Shaping a minibinder against a putative adenylate kinase

The target is a putative adenylate kinase from Methanobacteriales, possibly just one domain of the protein. The site takes in a helical surface of mixed nonpolar and acidic residues, a stretch near the C terminus, and neighboring strands and loops.

The target sequence is: MKGNSQQKVVFITGTPGVGKSTVSSLLQKKLSAYLISINELAREKGLFQGEEPDKGYKIVDLPALCKELTSKISNKEGMILVDGHLSHYCPRTDLVIVLRLDPDFLEQRLKKRGYSPLKIHENLEAEALGVCLIESYELHPDKVQEIDSTKLSLEEVTDEIIKIINKEIYYPPGKVDYLHWMVKK

The starting binder, 66 residues long, is: MKEFIALLRKYKDKPLDREELKEIVKEAEKYLKENGNPLEILAELYRLFRGKMPFPRLRFRLDDDD

The predicted pose of the binder on its target:
């Protein structure tokens, strides 16, 4: 079974704006990993079912996306990183890392992206309610670890993920609570 | 906790307005202070809000690059 342990698949997920792409790029370099970006995979393969009106948001064909992802993973050995807030909807992972961020910090990052006030609010509610965390936990029980990036640099987050992968530390899901953001004035 | 879940069931088949959402979250915070298990509370809130709120729009949208 040593051959099976040589492939390691890690999904990196979290609300848009939490820093997934930066962390994944840093991990790729430090681990010499094969990085798969969910967004790039969807775009390259045209994996869409439609578009939302205006602004160019696309509706991803999730079954087709996960089929393509599984195919790419099956062709690789070694460390495979899958980056994207949709990654946890796909099967065949050894570990799901959920990045969390205080919604007050997340708000500033989303404003820089030019999101409308409504879209910003929707994503802040999703982060406060832990949507990516809960979905990851339900789809991949026993494979989820949670990192609050609020007080860490993205380099420090990257180093913590490496410790998780090396089994030097364990961050159980459910320790990060931003519900108070939902009710503050 | 069983009382909190029973409360959530009252809202299962009706739409929620913003004030109702805030009241539900305030009750959830109360149980969090007593029990300290955010995972269980968040899971119940997710199950209630799924399909009633504009999130999880994350499920069907391309992620913007971080």
């Amino acid at each position: 079974m040593k051959g099976n342990s040589q492939q390691k698949v890690v999904f990196i997920t979290g609300t848009p704006g939490v820093g997934k792409s930066t962390v994944s790029s840093l991990l790729q370099k430090k681990l010499s990993a094969y990085l798969i970006s969910i967004n790039e995979l969807a775009r390259e393969k045209g994996l869409f079912q439609g578009e939302e009106p205006d602004k160019g948001y696309k509706i991803v064909d999730l079954p087709a996306l996960c089929k393509e992802l599984t195919s790419k993973i099956s062709n690789k050995e070694g460390m495979i990183l899958v980056d994207g807030h949709l990654s946890h909807y796909c099967p065949r992972t050894d570990l799901v890392i959920v990045l969390r961020l205080d919604p007050d910090f997340l708000e500033q990052r989303l404003k820089k992206r030019g999101y409308s006030p409504l879209k910003i609010h929707e994503n802040l509610e999703a982060e406060a309610l832990g949507v990516c965390l809960i979905e990851s936990y339900e789809l991949h029980p026993d494979k989820v670890q949670e990192i609050d990036s609020t007080k860490l640099s993205l380099e420090e987050v990257t180093d913590e993920i490496i410790k998780i992968i090396n089994k030097e530390i364990y961050y159980p899901p459910g320790k990060v609570d931003y519900l108070h953001w939902m009710v503050k004035k | 906790m069983k009382e909190f879940i029973a409360l959530l069931r009252k809202y299962k088949d009706k739409p929620l307005d913003r004030e109702e959402l805030k009241e539900i979250v305030k009750e959830a915070e109360k149980y969090l202070k007593e029990n300290g298990n955010p995972l269980e509370i968040l899971a119940e809130l997710y199950r209630l809000f799924r399909g009633k709120m504009p999130f999880p729009r994350l499920r069907f949208r391309l992620d913007d690059d971080d």

The binder's second and third helices lie against the target, including L129, I134 and L179, and its long, charged tail reaches toward target K20. Every structure here is computed, and every outcome reflects how a model rates the predicted interface, with nothing measured. Each round makes a substitution in the binder's parent sequence, meaning the best design so far.

We begin with D64N, which the calculation neither favors nor disfavors. In the tail, the aspartate hydrogen-bonds to target Y115, whereas the neutral asparagine bonds through its backbone to target R43. One polar contact seems to stand in for another, and the parent sequence stays.

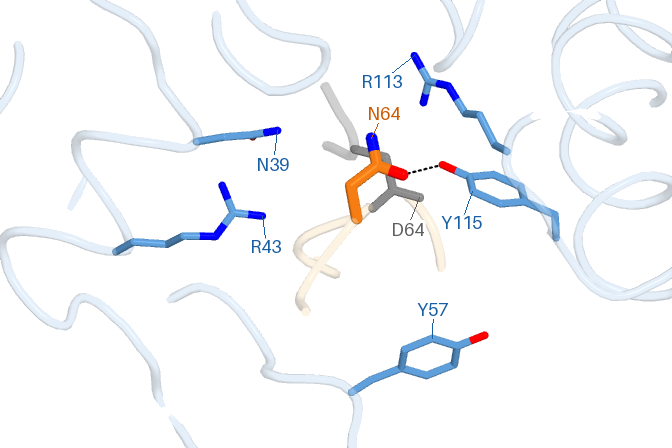
D64N near target R43 and Y115, with the old side chain gray, the new one orange and target residues blue. Here and below, any dashes link polar atoms that lie close in one sampled model; the discussion ignores those that don't recur across predictions.

R57I also leaves the rating about level. The tail arginine forms a salt bridge with target E122, and isoleucine finds no lasting partner. Binder P56 and L58 gain packing on the target while F49 and F55 lose some, so the salt bridge appears dispensable amid this reshuffling.

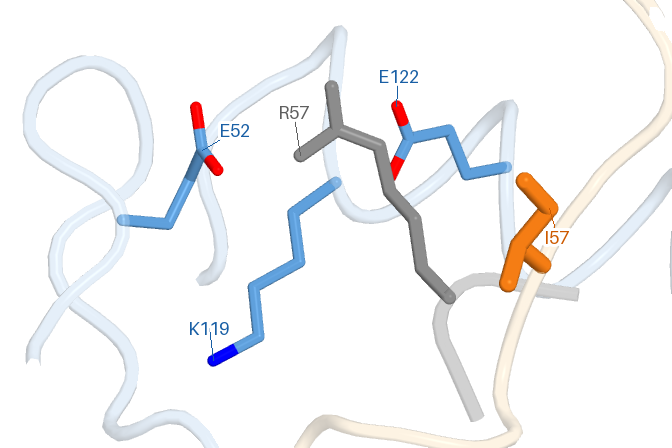
R57I with target E52, K119 and E122.

With R47Y, in the third helix, the calculation shows no real preference. Arginine pairs with the charge of target E138, while tyrosine packs against that glutamate and hydrogen-bonds to it. Either way of meeting the acid seems to serve.

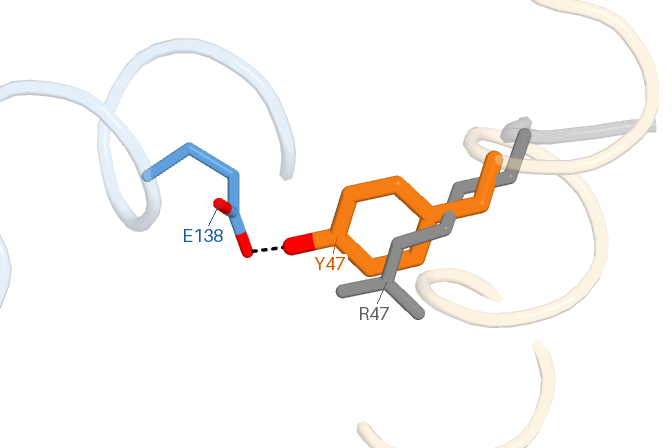
R47Y beside target E138.

Next is P56F, and the result is essentially a tie. The tail proline has no consistent target contact, but phenylalanine rests on target L129 and V131. An aromatic ring suits such nonpolar partners, so the new contacts leave the lack of benefit unexplained.

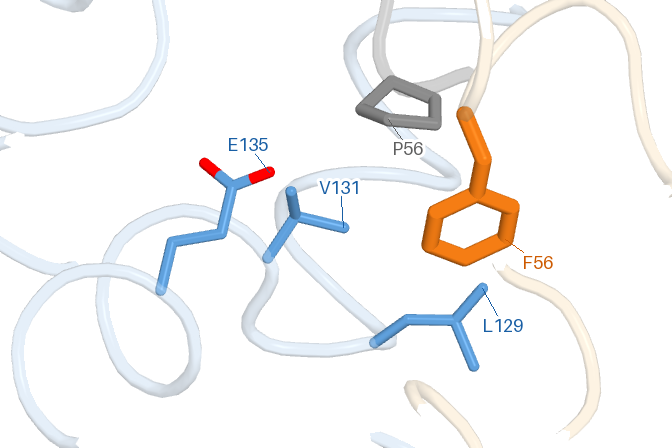
P56F with target L129, V131 and E135.

The calculation is indifferent to D65N. Near the tail's tip, the backbone hydrogen bond to target R113 disappears, and asparagine makes no steady replacement. Binder R59 picks up a salt bridge with target E52, and binder F60 settles on target N39 and F48, which may compensate.

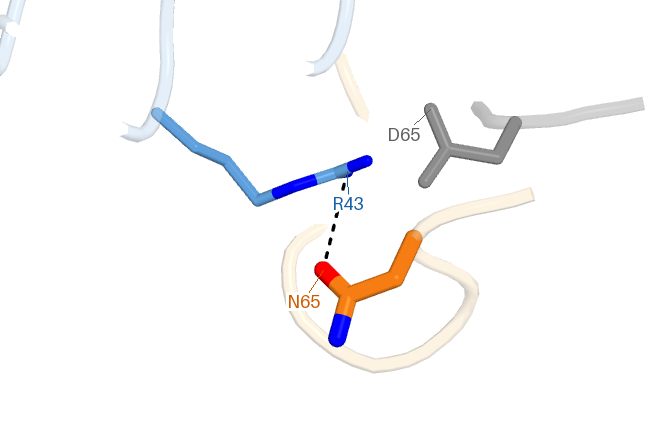
D65N near target R43, with the old binder overlaid on the new pose.

L42M makes little difference to the rating. From the third helix, leucine touches target L129, I134 and L179, while methionine keeps only I134. Both are nonpolar and similar in size, which may be why the exchange is tolerated.

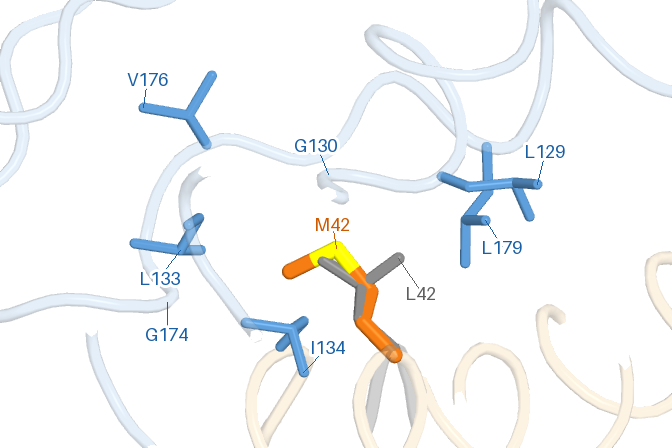
L42M among target L129, I134 and L179.

L39K is disfavored by the calculation. This leucine, early in the third helix, lies against target Y137 and G174. Lysine keeps those neighbors and adds target P173, so lost contact is not the explanation. More likely, its charge is poorly accommodated on a surface with no acidic partner in contact. The parent sequence keeps leucine.

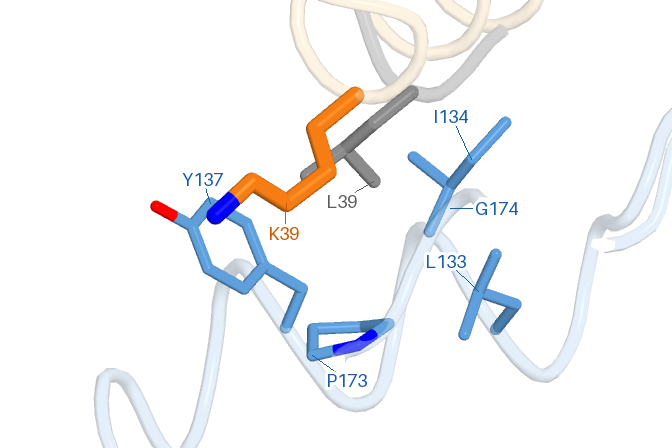
L39K against target Y137, P173 and G174.

R59K comes out about even with the parent sequence. The tail arginine only grazes target L86, Y89 and E135, and lysine just as lightly brushes target E52, Y57 and I59. The charge is preserved and neither side chain is firmly engaged, which fits the outcome.

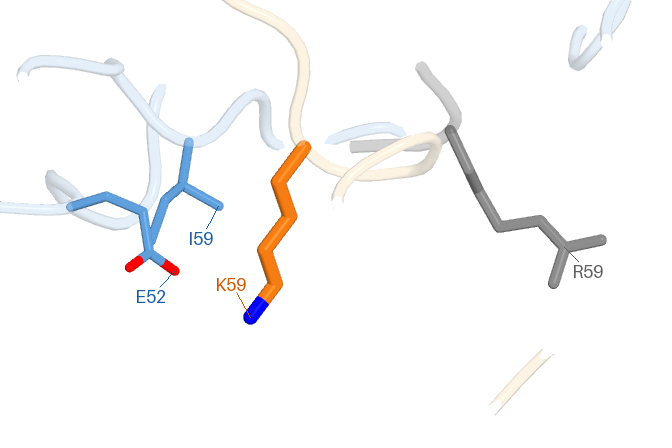
R59K near target E52 and I59, with the old binder superimposed on the new pose.

For R61M, the rating hardly moves. In the tail, arginine forms a salt bridge with target E52 but also sits near the positive charge of target K119. Methionine packs on target Y57 and K119, with a backbone hydrogen bond to target H85. Removing an attraction and a repulsion together may roughly cancel.

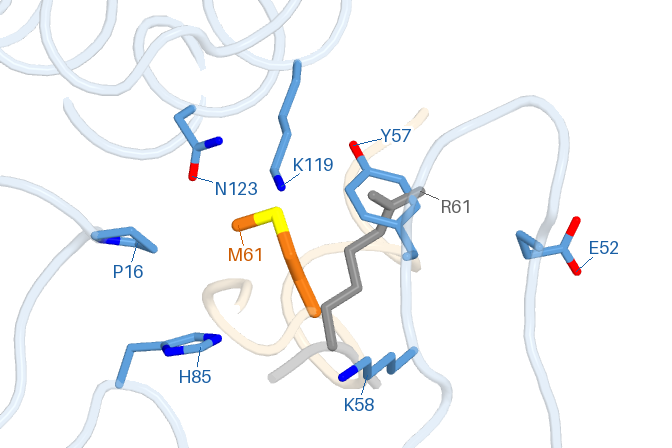
R61M with target E52, Y57, H85 and K119.

E29I is favored by the calculation. In the second helix, glutamate lies on target L179 and H180 and hydrogen-bonds to the H180 backbone. Isoleucine gives up that bond and packs on target L179 and V183. A branched hydrocarbon plausibly suits these nonpolar residues better than an acid does, although a new salt bridge from binder D63 to target K119 might also contribute. E29I enters the parent sequence.

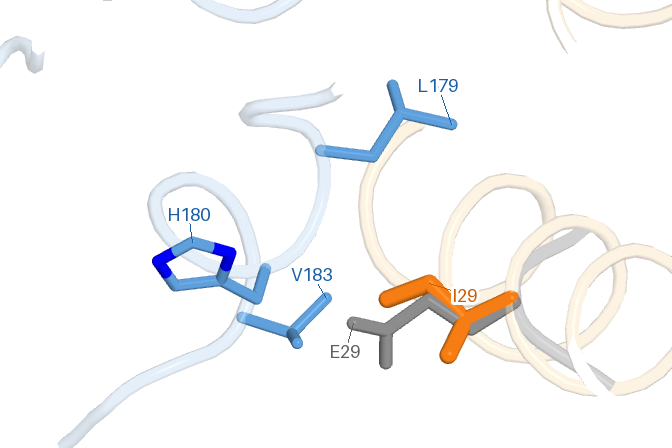
E29I beside target L179, H180 and V183.

On this background, D63G is neither favored nor disfavored. The tail aspartate touches target P16 and pairs with target K119, while glycine offers a backbone hydrogen bond to target R43. Binder R61 regains its salt bridge with target E52, and binder D66 loses its own with target K20. The tail again seems to trade partners at little cost, and aspartate stays.

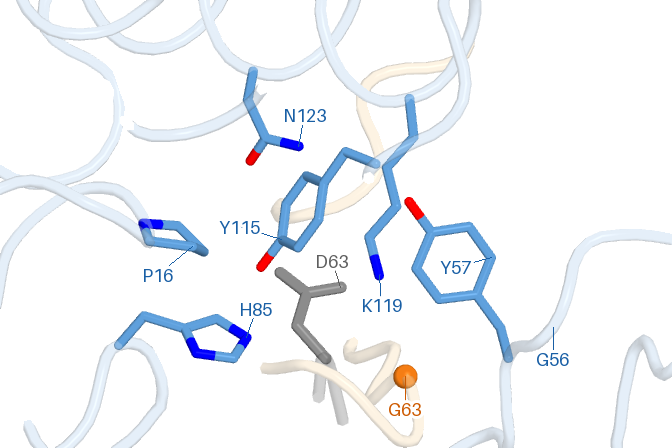
D63G with target P16, Y115 and K119.

The calculation favors P38L. At the start of the third helix, proline makes only glancing contact with target G174, whereas leucine packs on both G174 and D177. The longer side chain probably fills space against this target loop, enough to outweigh packing lost at binder R18, L45 and F55. The parent sequence now carries E29I/P38L.

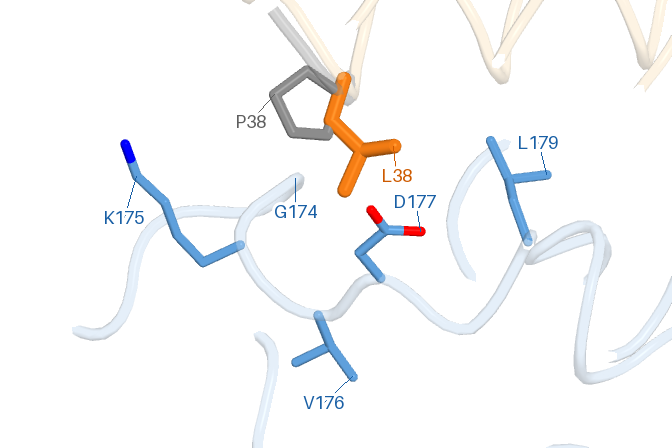
P38L against the target loop from G174 to D177.

F55W brings no appreciable change. The tail phenylalanine already covers target A126, L129 and V131, and tryptophan keeps these while reaching target E125. The patch evidently accepts either aromatic ring without rewarding the larger one.

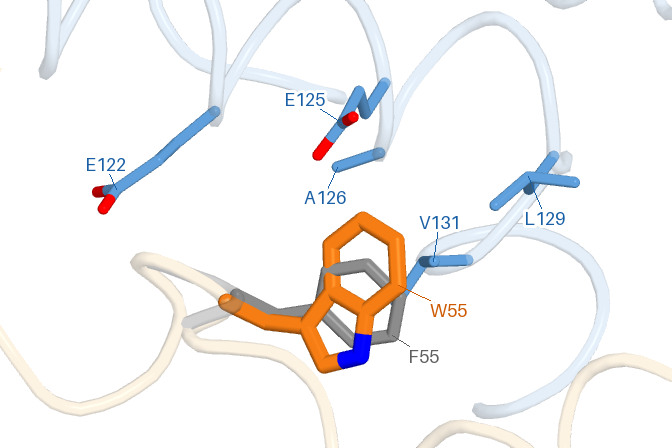
F55W with target E125, A126, L129 and V131.

R59K, tried on the updated parent sequence, is once more a draw. Here arginine has a salt bridge to target E122, while lysine lies against target Y89. The partners of this position vary between models, suggesting that it has no fixed role.

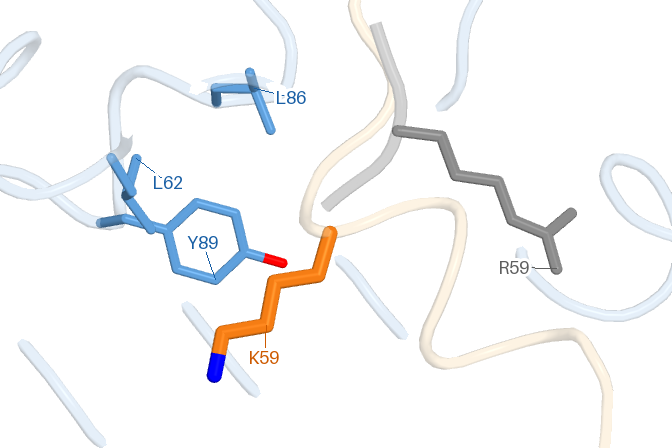
R59K near target L62, L86 and Y89, with the old binder laid over the new pose.

The calculation rates P54Y much like the parent sequence. In the loop after the third helix, proline packs on target E122, but tyrosine merely skims target E125. The ring finds little to rest on, and contacts gained at binder L62 and D63 bring no net advantage.

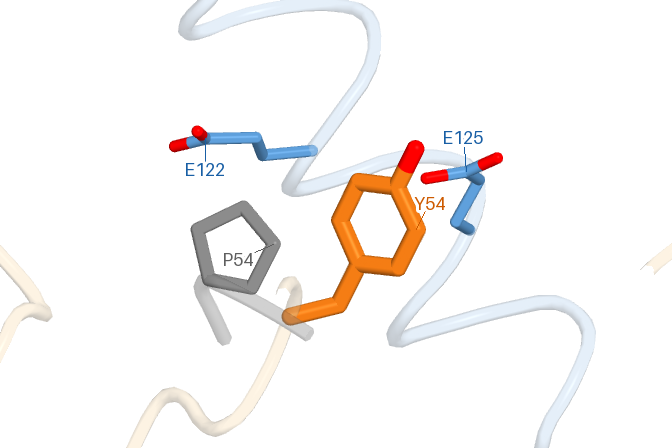
P54Y near target E122 and E125.

L38K is disfavored by the calculation. Leucine packs on target G174 and D177, while lysine retains only D177 and forms no salt bridge with it, despite the opposite charge. Since proline also fares worse than leucine here, close nonpolar packing against the loop seems to be what counts. Leucine stays.

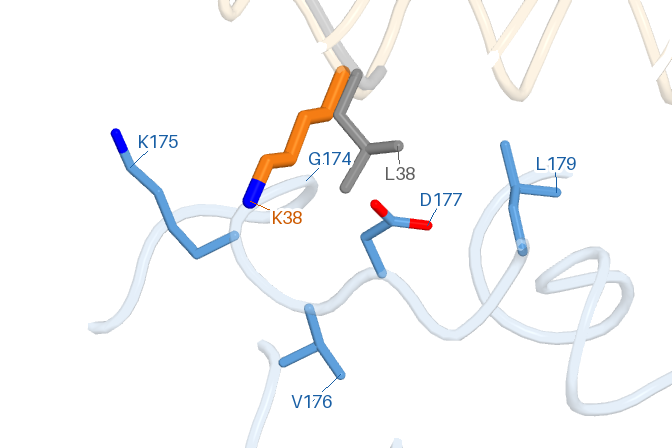
L38K beside target G174 and D177.

The best design overall is E29I/P38L, which the calculation favors over the start by a wide margin, with a confidently predicted interface.

Its sequence is: MKEFIALLRKYKDKPLDREELKEIVKEAIKYLKENGNLLEILAELYRLFRGKMPFPRLRFRLDDDD

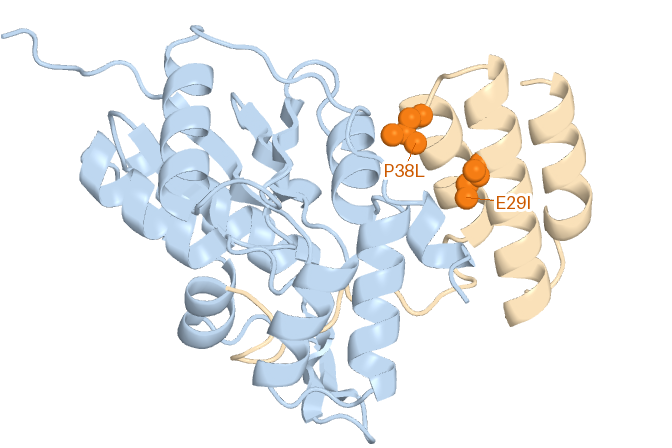
The final complex, with the target pale blue, the binder pale orange and the side chains that differ from the start as orange spheres.

So what does this target want? The predictions favor nonpolar side chains on the binder's helices, facing the target's C-terminal region. That means isoleucine over glutamate at binder position 29, against target L179, and leucine at 38 and 39, against the target loop around G174 and nearby Y137. Lysine at either 38 or 39 is the thing to avoid, even with an acid close by.

Around these, binder L21, V25 and K26 cover the target's last helix, and binder Y46 hydrogen-bonds to target E135, though none of them is tested by substitution. The predictions accept leucine or methionine at binder position 42 against target I134, arginine or tyrosine at 47 against target E138, and either phenylalanine or tryptophan at 55 over target L129 and V131. The tail makes many polar contacts, but they shift readily, and no substitution tried there, whether it removes charge or adds bulk, offers a clear predicted gain. What the predictions reward is snug, uncharged packing from the helices.